Interviewer: The target is an SRPBCC family protein from Chitinolyticbacter.

Target sequence: MTTEAQQSDRIERSIVINASRDKVWRSLTHAETFGTWFGAELAGQVFEPGRRVRGRIAICGFEHVFFDVVVDRIEPQQRFSFHWHPYPVDPKVDYTLEQPTRVEFTLADAPDSATLLKVVESGFDGVPPHRRFEAFRMNNQGWQAQLLNISNYAQQQ

Starting minibinder: MSKKEKKKKLQKKIDKYMKKMGKLFLKLIDEDKEEKPSEEEREEMEEVLEDAEEVKSILSPNQWWRLMFINAAIKFFKKVLEKK

Designer: Every structure and outcome here is computed, not measured.

Interviewer: Is the binder with F25Y predicted to be better, worse or the same?

Designer: About the same. On the binder's first helix, F25 touches target F62 and V89. Tyrosine keeps F62 and trades the V89 packing for a hydrogen bond to its backbone, apparently an even exchange. The starting design remains our template.

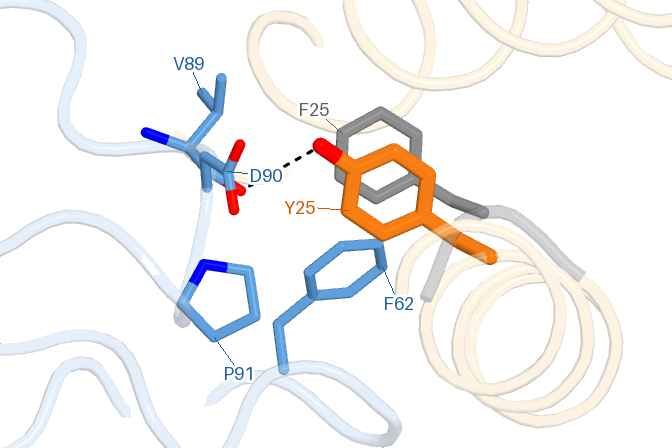
F25Y near target F62 and V89, with the old side chain gray, the new one orange and target residues blue. In every panel, a dashed line is a polar contact in that particular model; the text follows the consensus of the predictions, so the two can differ.

Interviewer: Is I29K with A72D a predicted upgrade?

Designer: No, a downgrade. K29 turns a contact with target D90 into a salt bridge. On the third helix, D72 hydrogen-bonds to target Y87, which alanine simply touched, but sits near the target's negative E134. Repulsion may outweigh the gains, so the template stands.

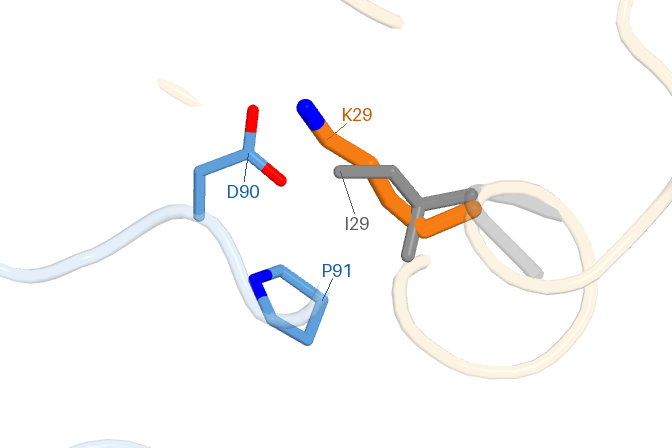
I29K near target D90 and P91, with the old binder laid onto the new pose.

Interviewer: True or false: F25M with K79F would cost predicted binding.

Designer: False; it is retained, and the template is unchanged. Methionine keeps target F62 but loses V89, while neither residue at 79 steadily touches the target. Position 25 seems not to require a ring.

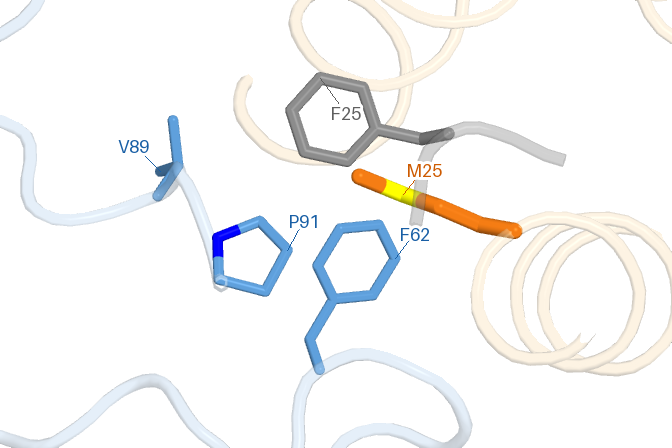
F25M beside target F62, V89 and P91.

Interviewer: Does A72L weaken or strengthen the modelled association?

Designer: It strengthens it. Alanine lay against target Y87, whereas leucine meets V89, which the binder's F69 stops touching. The longer nonpolar side chain probably suits this hydrophobic loop better. This design becomes the template.

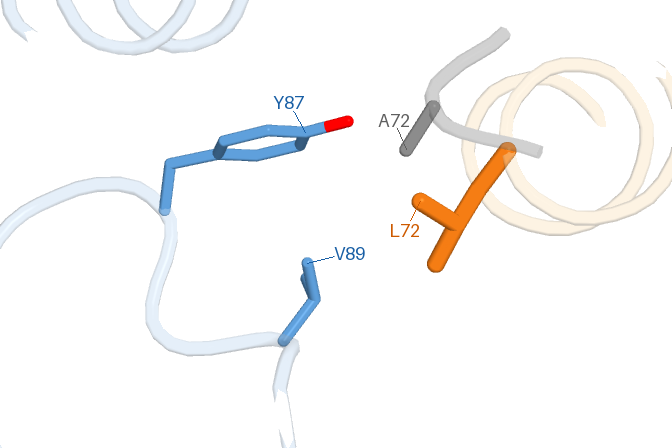
A72L beside target Y87 and V89.

Interviewer: What's the computed verdict on W64F with A73M?

Designer: Unfavorable: weaker binding, so neither is kept. Phenylalanine meets the same target helix residues as tryptophan, M138, Q141, G142 and A145, and M73 adds a contact with target F62. The smaller ring may cover less surface, but the contacts don't explain the drop.

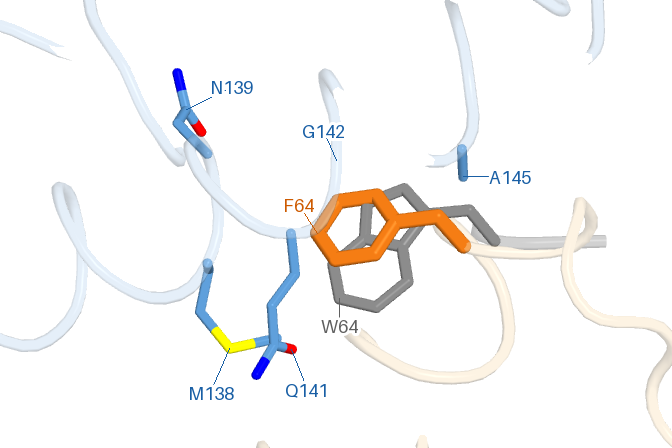
W64F against target M138, Q141, G142 and A145.

Interviewer: Would I29V with K75I be expected to mature affinity?

Designer: No, it erodes predicted affinity. Position 29 exchanges its contact with target P91 for a backbone hydrogen bond to K92. Isoleucine at 75 gives up lysine's salt bridge with target E134 and gains nothing. Either could matter, and both are dropped.

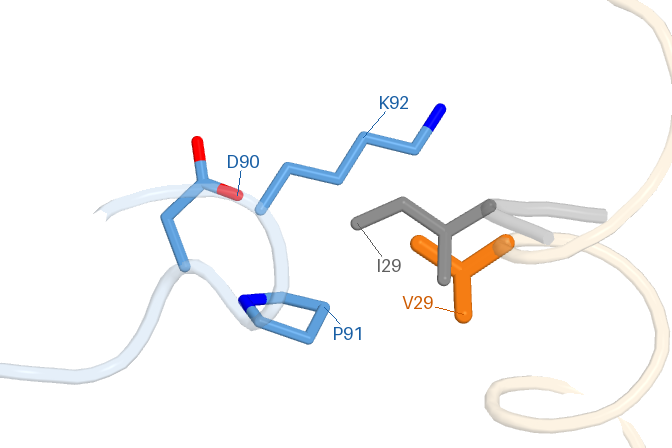
I29V near target D90, P91 and K92.

Interviewer: How does I29K with W65L compare with the template in prediction?

Designer: Better, and it becomes the template. K29 loses target P91 and finds no steady partner. W65 touched target F38, I57 and I59 and hydrogen-bonded to F38's backbone; leucine keeps only I59. Elsewhere, binder N62 gains contact with target L148 and a further hydrogen bond to N149. Less bulk may let the binder settle differently, though neither replacement can be credited alone. K75's salt bridge also disappears, so it seems dispensable.

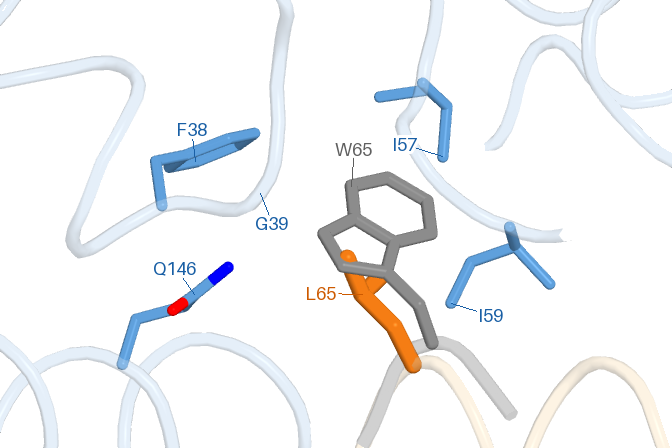
W65L near target F38, I57 and I59.

Interviewer: Is M21K with L26H an upgrade in the model?

Designer: No, a large downgrade, with no reliable placement on the target. In the template, which we keep, M21 touches target F62 and L26 touches G61. More polar side chains may fit poorly against that loop, but new contacts can't be trusted.

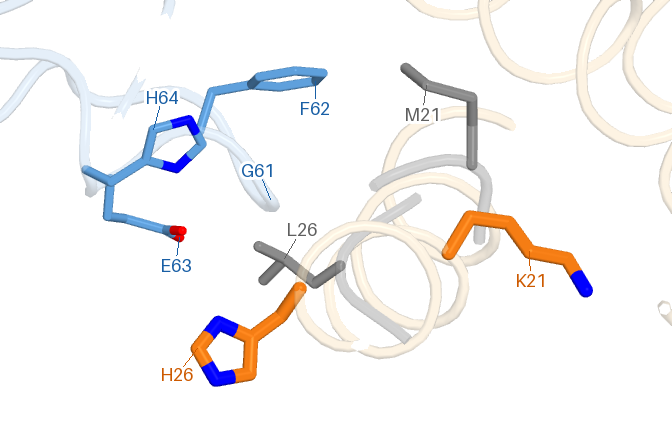
M21K and L26H near target G61 and F62, with the variant laid onto the earlier design's pose.

Interviewer: True or false: N62D with L72R would cost predicted binding.

Designer: True, a great deal is lost, and the binder's position becomes uncertain. Binder N62 hydrogen-bonded to target N149, and aspartate lacks its side-chain donor. Arginine puts a charge where leucine met the nonpolar target V89. Both are plausible causes, and neither carries forward.

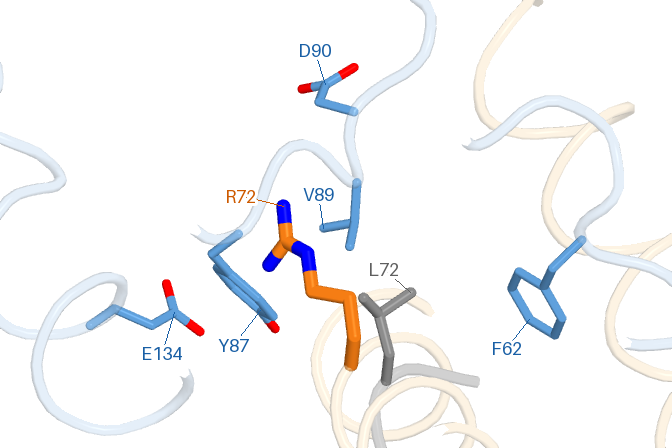
L72R near target Y87, V89 and D90.

Interviewer: Does K19H with L65F weaken or strengthen the predicted association?

Designer: It weakens it, so the template stays. Histidine touches target C60 as lysine did. F65 leaves target I59 for F38, G39 and I57, while binder N62 loses target L148. As with tryptophan, a ring here may hinder seating, though histidine could share the blame.

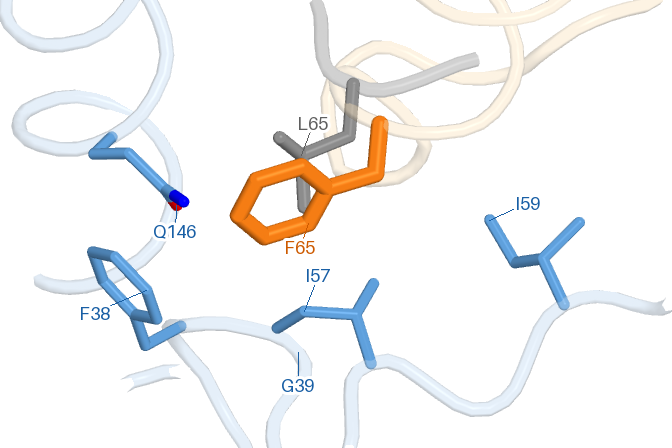
L65F among target F38, G39, I57 and I59.

Interviewer: What's the model's verdict on W64E with L72W?

Designer: Strongly unfavorable, and we keep neither. W64 lay along the target helix from M138 to A145, hydrogen-bonding to M138's backbone; glutamate retains only A145. W72 keeps target V89 and adds Y87. Losing the broad ring at 64 seems the likelier cause, but crowding at 72 is possible.

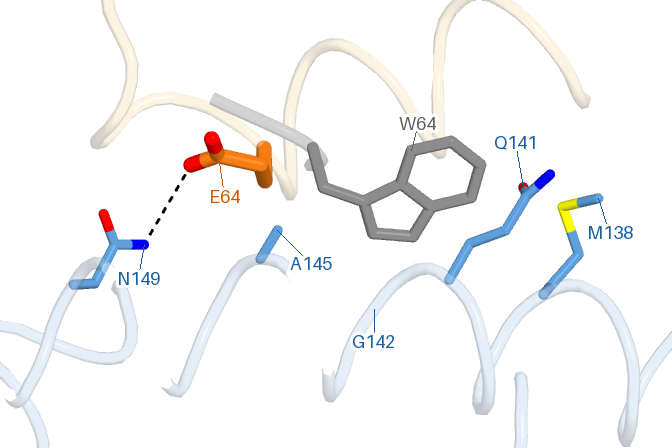
W64E beside target M138, Q141, G142 and A145.

Interviewer: Would F69I count as affinity-maturing in the prediction?

Designer: No, predicted affinity falls sharply, and the template holds. On the third helix, F69 sits among target I57, I59, F62 and V65. Isoleucine keeps I59 and F62 but loses the others, suggesting it underfills this hydrophobic patch.

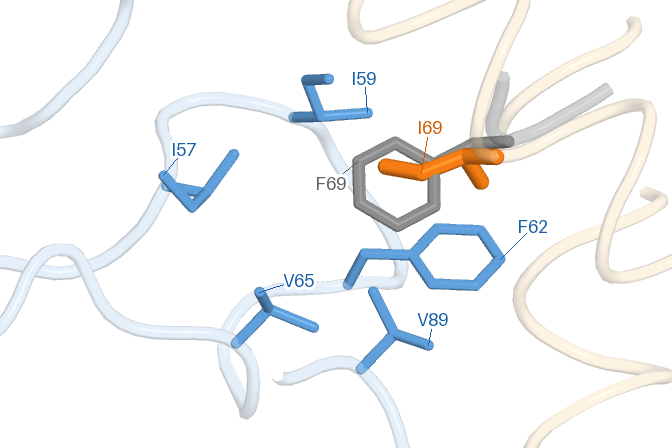
F69I among target I57, I59, F62 and V65.

Interviewer: Is G22L with F69Y predicted to be better, worse or the same?

Designer: Far worse, without a dependable binding arrangement, so both are discarded. Binder G22 only grazed target C60 and G61, and leucine may not fit there. Tyrosine would bring a hydroxyl into F69's nonpolar surroundings. This design can't separate those possibilities.

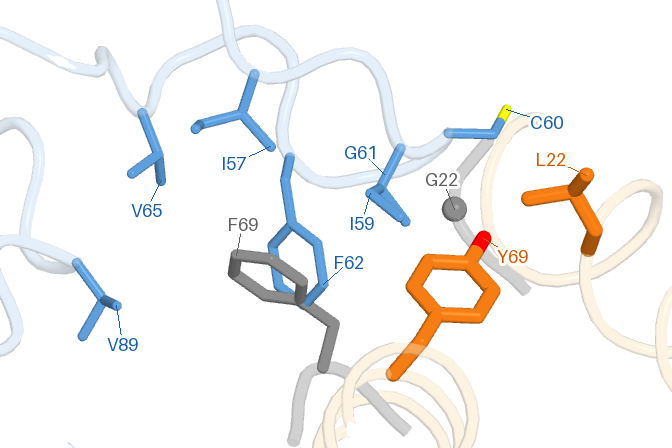
G22L and F69Y near target I59, C60, G61, F62 and V65.

Interviewer: Is F69L a predicted upgrade?

Designer: No, a steep downgrade, so phenylalanine stays. Like isoleucine, leucine touches target I59 and F62 but misses I57 and V65. Hydrophobicity alone appears insufficient; the ring's reach and shape probably matter.

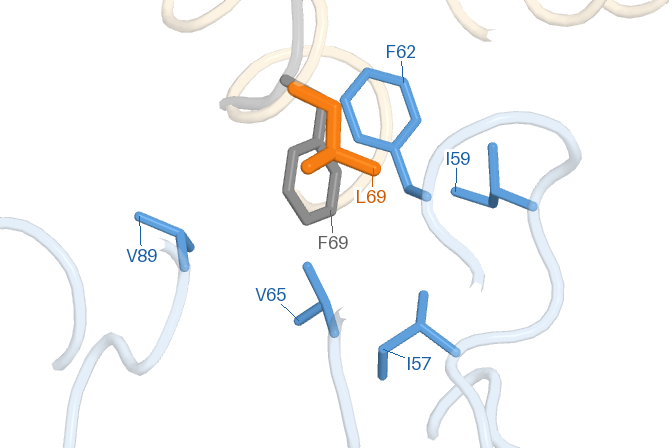
F69L among target I57, I59, F62 and V65.

Interviewer: True or false: M21I with F25Y would cost predicted binding.

Designer: False; it gains predicted binding and becomes the template. I21 only brushes target F62, which methionine rested against, and Y25 keeps phenylalanine's contact there. Binder D15 and M18 gain contacts with target C60, and M18 also with F62, perhaps because the first helix sits more snugly. F25Y alone was neutral on the starting design, but that doesn't isolate M21I here.

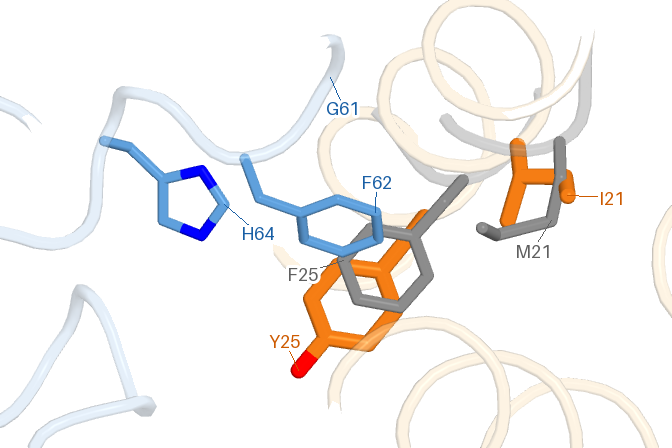
M21I and F25Y near target G61, F62 and H64.

Interviewer: Which design is best overall?

Designer: That one, carrying M21I, F25Y, I29K, W65L and A72L. It is predicted to be far better than the start, with a confidently modelled interface.

Final sequence: MSKKEKKKKLQKKIDKYMKKIGKLYLKLKDEDKEEKPSEEEREEMEEVLEDAEEVKSILSPNQWLRLMFINLAIKFFKKVLEKK

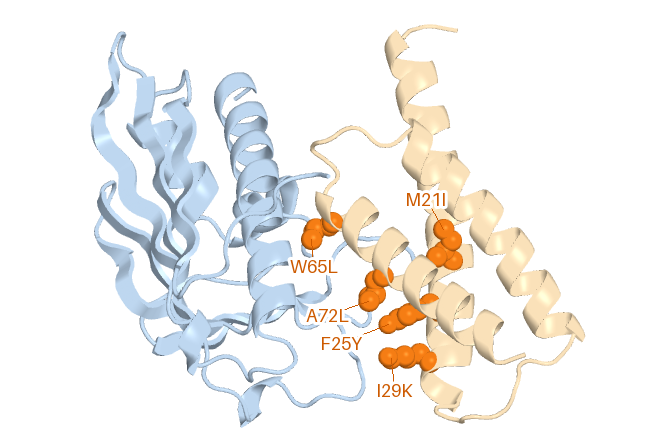
The final complex, with the target pale blue, the binder pale orange and side chains that differ from the start as orange spheres.

Interviewer: What does this target want from a binder?

Designer: The predictions favor well-fitted hydrophobic side chains on the third helix. The clearest cases are phenylalanine at 69, reaching target I57, I59, F62 and V65, and leucine at 72 against V89. Paired replacements more tentatively support tryptophan at 64 along the target's M138 to A145 helix, leucine at 65 against I59, and asparagine at 62 hydrogen-bonding to N149. On the first helix, M18 and Y25 meet the target loop around F62, with position 25 tolerating several large side chains.

Above all, avoid trading F69 for leucine or isoleucine. Be wary of charge at 21, 62, 64 or 72, bulk at 22 and rings at 65, although that evidence comes from combined changes.